# Designing a minibinder for an archaeal peptidase S26 domain

How can a small protein grip a surface where aromatic rings and prolines lie among acidic side chains and exposed backbone? Nonpolar groups gain from being covered, while polar groups need partners to replace the water they lose. This site, on an archaeal peptidase S26 domain-containing protein, poses both problems at once.

Target sequence: MQRFIAVISGDSMWPTYNDGDRITCTASHDALRVGSIVVFEHPFHSGLNVIKRVASMDETTVFVEGDQPDPTSSDDSHNFGSILRTSILGVAVEDSTDE

The binder has 85 residues and faces the target mainly with four strands.

Starting binder sequence: QNYRDYSKEEILDLLKKEGLDVEELLKELIVLRRNPYITKLGDVWVNYPFKLVFKDGSEQYVSLHIEVDKETGAIRRVHLIEYNQ

Co-folded model of the target and the binder:
């Protein structure tokens, strides 16, 4: 499976990630589970890729949220609802173990 | 009494106060979702993503994130997000 680098912009995943952090992602969904960090296209903004944590999921959808506790700092499923699993562009690898 | 659904007129007024004055240009305002939630700290929010359809046929997505006082229902904070192409 292809790997790619996501570069963090903004504070929605603080304190897990900081602005400018480089996160390795895989296009494979094999490791996708609750707690995974995912990259997907924003439902309302074509061409804008965002990164969030999977808070819950079912067979077809995921509900995502930012790690940042301030609701104004994360535009996530509390605003746009769950996204389709098939819309996920990548899953972060070793993101929770970053030193 | 603490918070309520906002009418389209009220939504347009909030957009205007946040610097997005589109009433004269707008053909249609479509509410996409109305998502109340309570944060872990007990703060009450309502999130409103909209699609704005303009008279020239163009479209713009926006969201209003509204914090309300849970005792009075008064608006405490408003946050506007514009999704421009």
């Amino acid at each position: 499976m292809q790997r790619f680098i996501a570069v963090i912009s903004g504070d929605s995943m603080w304190p897990t990630y900081n602005d400018g952090d480089r996160i390795t992602c895989t296009a494979s969904h094999d490791a996708l589970r609750v707690g995974s960090i995912v990259v997907f296209e924003h439902p309302f903004h074509s061409g804008l890729n965002v990164i969030k944590r999977v808070a819950s999921m079912d067979e077809t959808t995921v509900f995502v949220e930012g790690d940042q506790p301030d609701p104004t700092s994360s535009d996530d499923s509390h605003n746009f609802g769950s996204i389709l699993r098939t819309s996920i562009l990548g899953v972060a690898v070793e993101d929770s173990t970053d030193e | 009494q603490n918070y309520r659904d906002y009418s389209k007129e009220e939504i347009l007024d909030l957009l205007k106060k946040e610097g997005l004055d589109v009433e004269e240009l707008l053909k249609e305002l479509i509410v996409l979702r109305r998502n109340p939630y309570i944060t872990k700290l007990g703060d009450v929010w309502v999130n409103y993503p909209f699609k704005l359809v303009f008279k020239d046929g163009s479209e713009q997505y926006v969201s209003l994130h509204i914090e309300v006082d849970k005792e009075t229902g008064a608006i405490r904070r408003v946050h506007l997000i514009e999704y421009n192409q």

All structures and binding outcomes here come from computational prediction, and none has been measured. Each trial mutates the working design, meaning the best design so far, and is compared with it.

## Trial 1: P49L

Binder Pro49, in strand 2, rests against target Phe44 and Asn79. What happens when it becomes leucine?

The modelled interaction gets stronger, and P49L enters the working design. Leu49 contacts target Phe44, while binder Asn47 and His65 gain hydrogen bonds to target Asn79. Some other contacts shift or disappear, including that of binder Leu32 with Phe44. Leucine probably suits the aromatic neighbor while restoring the backbone NH that proline denies a strand.

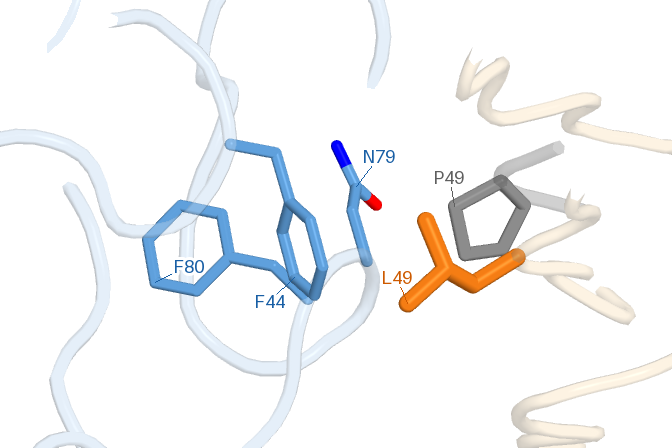
P49L beside target Phe44, Asn79 and Phe80, with the old side chain gray, the new one orange and target residues blue. Each close-up shows one of several predicted models, with close polar atoms joined by dashes; a bond that most other predictions lack is treated as absent in the text.

## Trial 2: Y61R

Binder Tyr61, in strand 3, also lies against target Phe44. How does arginine fare in its place?

The result is a large predicted loss. The variant cannot be placed reliably on the target, so its contacts are unknown. A flexible, charged side chain is plausibly a poor substitute for a ring covering a nonpolar surface.

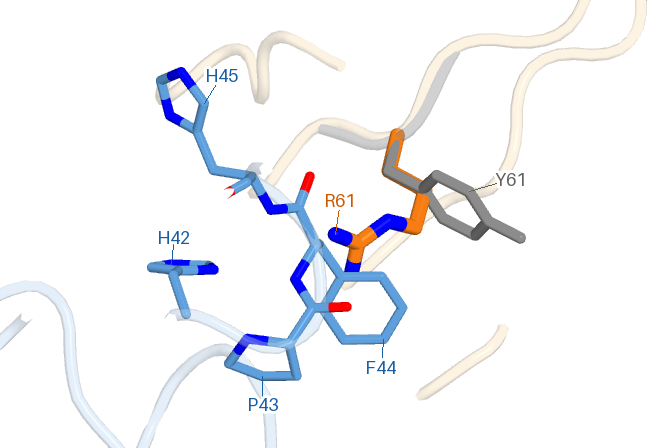
Y61R overlaid on the earlier design's pose, near target His42, Pro43, Phe44 and His45.

## Trial 3: S63E/Y83F

Binder Ser63, in strand 3, grazes target Asn79. Binder Tyr83, in strand 4, contacts target His42, Phe44 and Asp75 and hydrogen-bonds to Asp75. What do glutamate at 63 and phenylalanine at 83 do?

The modelled interface deteriorates. Glu63 hydrogen-bonds to target Asn79 but brings its negative charge near Asp75. Phe83 keeps aromatic contacts but has no hydroxyl for Asp75. Repulsion, the missing bond or both could be responsible.

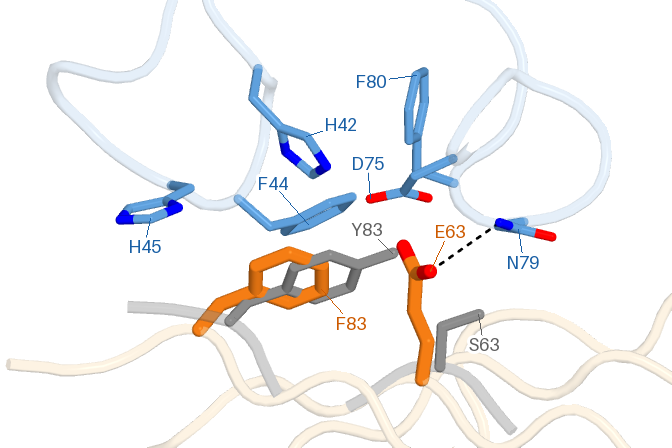
S63E/Y83F with target His42, Phe44, Asp75 and Asn79.

## Trial 4: R33F

Binder Arg33, in strand 1, touches target Gly81. What follows from exchanging it for phenylalanine?

The calculation favors R33F, and it is carried forward. Phe33 lies across target Asn79, Phe80 and Gly81. A flat ring probably covers this uncharged stretch more effectively than a mobile, charged chain.

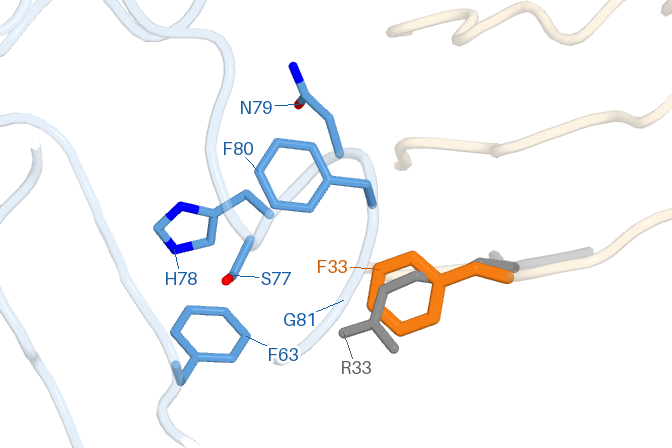
R33F beside target Asn79, Phe80 and Gly81.

## Trial 5: Y37A/Y83N

Binder Tyr37, in strand 1, leans on target His78, while binder Tyr83 meets target His42, Phe44 and Asp75. What if they become alanine and asparagine?

The modelled interaction gets much weaker, and no dependable binding arrangement emerges. Removing both rings likely strips away considerable contact surface, though their separate contributions are unknown.

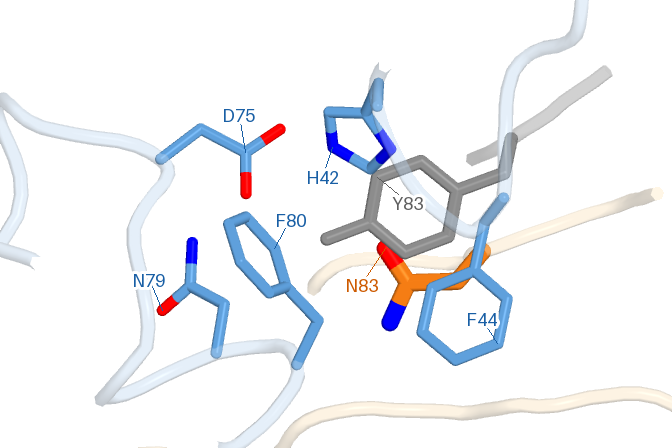
Y83N with target His42, Phe44 and Asp75.

## Trial 6: H79P/N84P

Binder His79, in strand 4, contacts target Thr72, and binder loop residue Asn84 skims target Phe44, His45 and Ser46. How does the design respond to proline at both positions?

Predicted binding is about the same, and the working design stands. Pro79 only brushes target Thr72, while Pro84 settles against target His45. These small changes may offset each other, or neither may matter much.

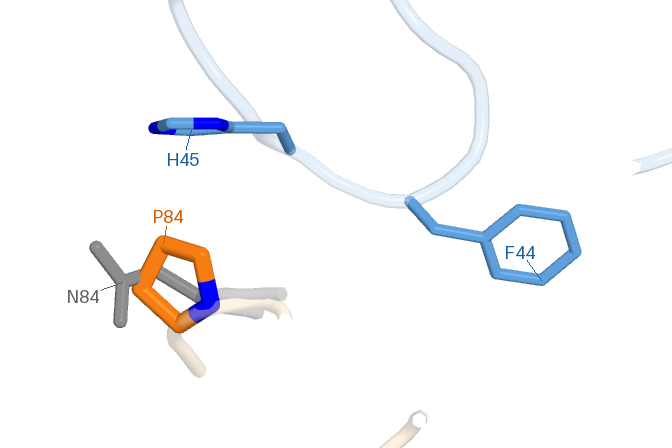
N84P near target Phe44 and His45.

## Trial 7: K40R

Binder Lys40 sits in a loop, in marginal contact with target Glu65. What does arginine do here?

The modelled interaction holds steady, so lysine stays. Arg40 hydrogen-bonds to the backbone of target Gly66, Asp67 and Gln68. Such bonds may do little more than replace those made with water.

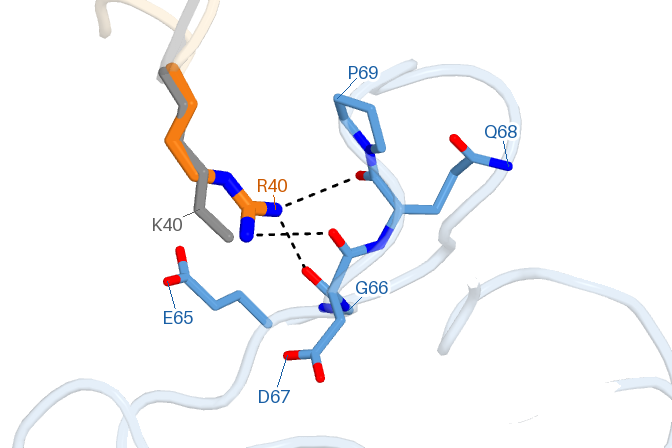
K40R alongside the target segment from Glu65 to Pro69.

## Trial 8: T39S/H65Q

Binder Thr39, in strand 1, touches target Pro71, and binder His65, in strand 3, hydrogen-bonds to target Asn79. What comes of serine at 39 and glutamine at 65?

The pair brings a large predicted gain, and both mutations join the working design. Ser39 still touches Pro71. Gln65 keeps the bond to target Asn79 and adds one to the backbone of target Pro71. Elsewhere, binder Lys40 gains hydrogen bonds to the backbone of target Gly66 and Asp67, and binder Ser63 closes against Asn79.

Glutamine's amide may help by bridging two parts of the site, and the smaller serine may let the binder settle differently. Neither mutation is tested alone, so the credit belongs to the pair.

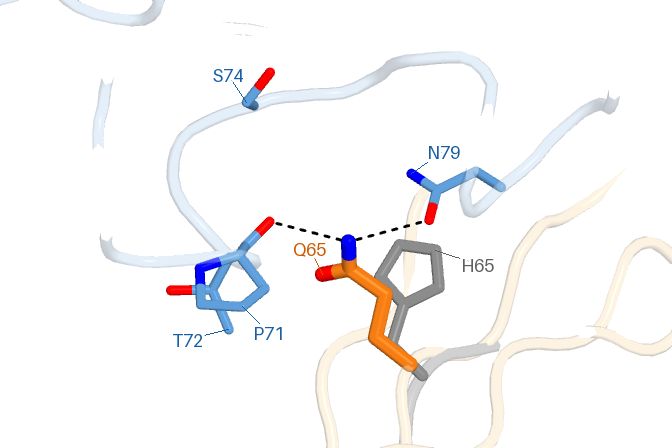
H65Q among target Pro71, Thr72, Ser74 and Asn79.

## Trial 9: R77Q

Binder Arg77, in strand 4, forms a salt bridge with target Asp70. What is the effect of neutral glutamine?

The prediction hardly moves, and arginine is retained. Gln77 loses the salt bridge and only grazes target Thr72, suggesting that this charge pair contributes little overall.

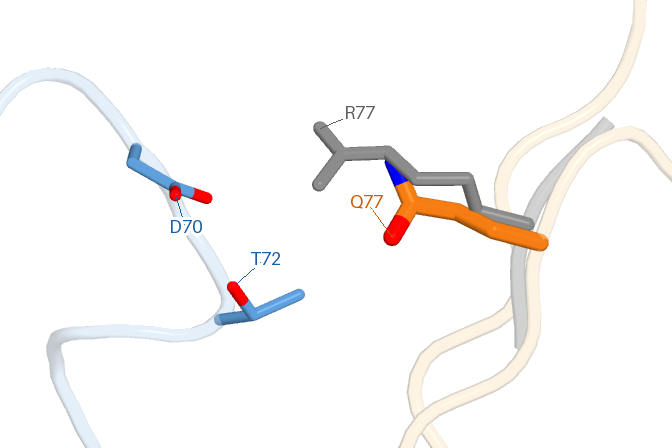
R77Q near target Asp70 and Thr72.

## Trial 10: Y37S/Y83N

Binder Tyr37 still contacts target His78, and binder Tyr83 still meets target His42, Phe44 and Asp75. How do serine at 37 and asparagine at 83 compare?

They are predicted to diminish binding sharply, leaving the binder's placement uncertain. As in trial 5, small side chains seem unable to replace the two rings. Both trials include Y83N, so neither shows whether shrinking residue 37 is costly by itself.

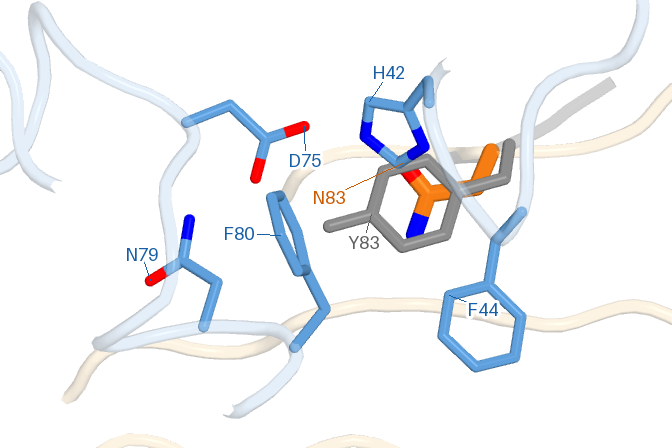
Y83N superimposed on the earlier design's pose, with target His42, Phe44 and Asp75.

## Trial 11: F33Y

Binder Phe33 covers target Asn79, Phe80 and Gly81. What changes when tyrosine adds a hydroxyl?

The calculation has no clear preference, so phenylalanine remains. Tyr33 keeps those contacts and hydrogen-bonds to the backbone of target Ser77. The ring common to both residues probably supplies most of the benefit.

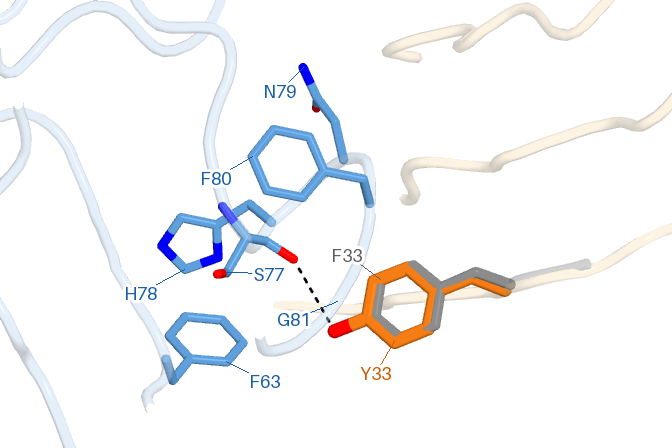
F33Y beside the target stretch from Ser77 to Gly81.

## Trial 12: Q85Y

Gln85, the binder's last residue, lightly touches target Phe44 and Ser46. How does tyrosine behave there?

Predicted binding is essentially unchanged, and the mutation is set aside. Tyr85 rests against target Phe44, but a chain end may be too mobile to profit from the contact.

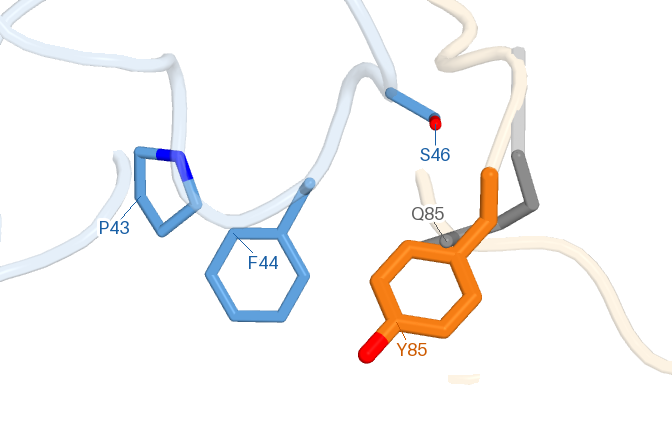
Q85Y near target Pro43, Phe44 and Ser46.

## Trial 13: L49W

In the working design, binder Leu49 contacts both target Phe44 and Phe80. What happens with tryptophan?

The modelled interface deteriorates greatly. Trp49 touches the same two rings, so the contacts alone do not explain the result. Its bulky indole may fit poorly in a space that accommodates leucine.

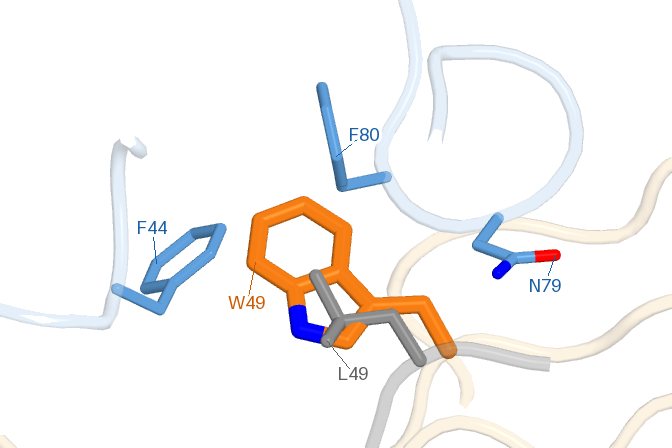
L49W with target Phe44, Asn79 and Phe80.

## Trial 14: Q85R

Binder Gln85 makes only glancing contact with target Phe44 and Ser46. What does a positively charged arginine do at this position?

The modelled interaction stays level, and glutamine is kept. Arg85 merely skims target Phe44 and His45. Together with trial 12, this suggests that the terminal side chain has little influence.

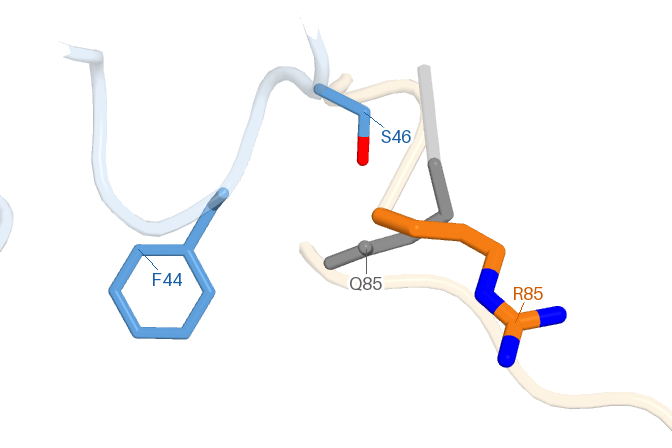
Q85R near target Phe44 and Ser46.

## Trial 15: S63T

Binder Ser63 now sits against target Asn79. What follows when threonine adds a methyl group?

There is no appreciable predicted change, and serine stays. Thr63 keeps the same contact, so either small, neutral side chain appears to fit.

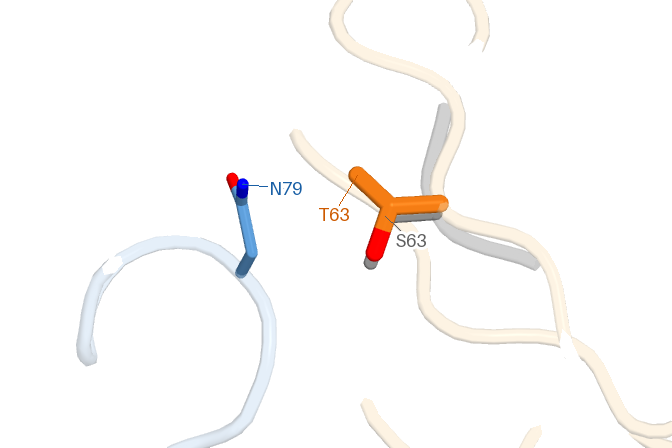
S63T beside target Asn79.

## Trial 16: Y37F/L41V

Binder Tyr37 contacts target His78, and binder loop residue Leu41 contacts target Pro69. How do phenylalanine and valine fare in their places?

The variant is predicted to bind about as well, and the working design is unchanged. Phe37 touches target Pro71 and His78, and binder Asn35 gains contact with His78, while Val41 scarcely reaches Pro69. The hydroxyl at 37 seems dispensable, although opposing effects could be cancelling.

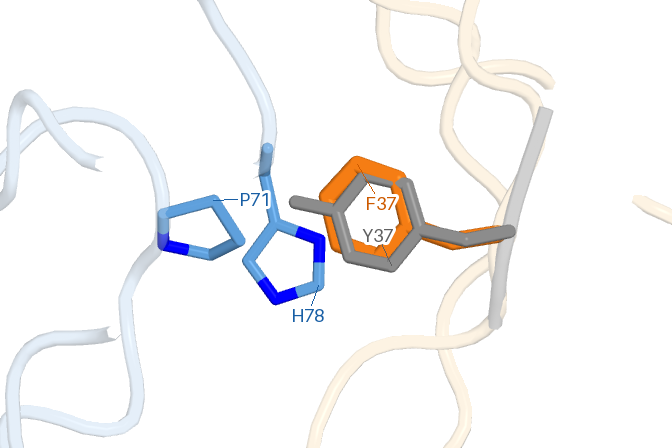
Y37F with target Pro71 and His78.

## Trial 17: I81R/Y83F

In strand 4, binder Ile81 lies against target Asp75, the residue to which binder Tyr83 hydrogen-bonds. What results from arginine at 81 and phenylalanine at 83?

The calculation disfavors the pair. Arg81 hydrogen-bonds to the backbone of target Thr72 and touches Asp75 without forming a salt bridge. Phe83 retains contact with target His42, Phe44 and Asp75 but loses the hydrogen bond. Y83F also appears in trial 3, which suggests that the hydroxyl matters, though a second mutation accompanies it each time.

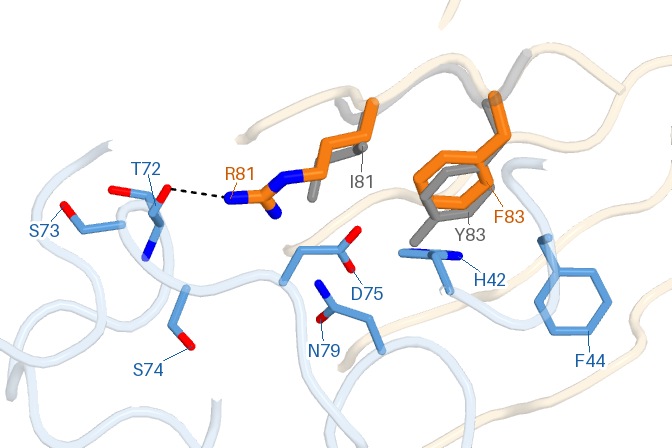
I81R/Y83F with target His42, Phe44, Thr72 and Asp75.

## The final design

The best design overall is the one from trial 8, carrying R33F/T39S/P49L/H65Q. Its modelled interaction is much stronger than that of the start, and its interface is predicted with confidence.

Final binder sequence: QNYRDYSKEEILDLLKKEGLDVEELLKELIVLFRNPYISKLGDVWVNYLFKLVFKDGSEQYVSLQIEVDKETGAIRRVHLIEYNQ

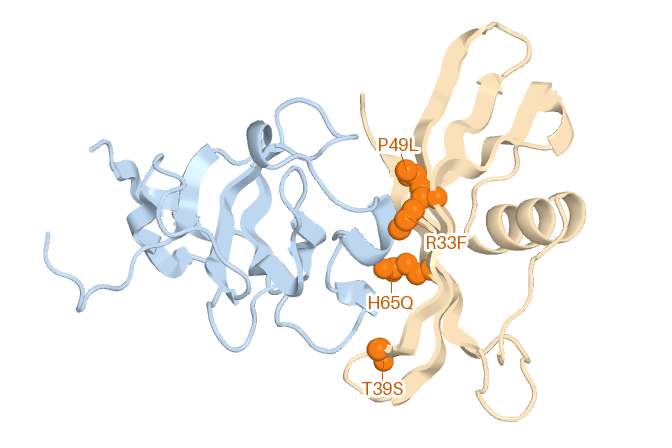
The whole final complex, with the target pale blue, the binder pale orange and side chains that differ from the start as orange spheres.

## What this target wants from a binder

The predictions favor well-fitted nonpolar cover for the target's rings. Binder Leu49, Tyr61 and Tyr83 gather around target Phe44, and phenylalanine or tyrosine at binder position 33 covers target Asn79 to Gly81. Tyrosine is the safest choice at 83, where it also hydrogen-bonds to target Asp75. Either of these rings appears acceptable at binder position 37, against target His78.

For the polar part of the site, the predictions favor binder Gln65, linking target Asn79 to the Pro71 backbone, together with binder Ser39. Serine or threonine suits position 63. The substitutions tried at binder positions 40, 77, 79, 84 and 85 make little predicted difference, even when they add hydrogen bonds or remove a salt bridge.

The calculations argue against proline or tryptophan at binder position 49 and arginine at 33 or 61. With less certainty, because the mutations come in pairs, they also discourage glutamate at 63 near target Asp75, arginine at 81, removing the hydroxyl at 83, and shrinking the rings at 37 and 83 together.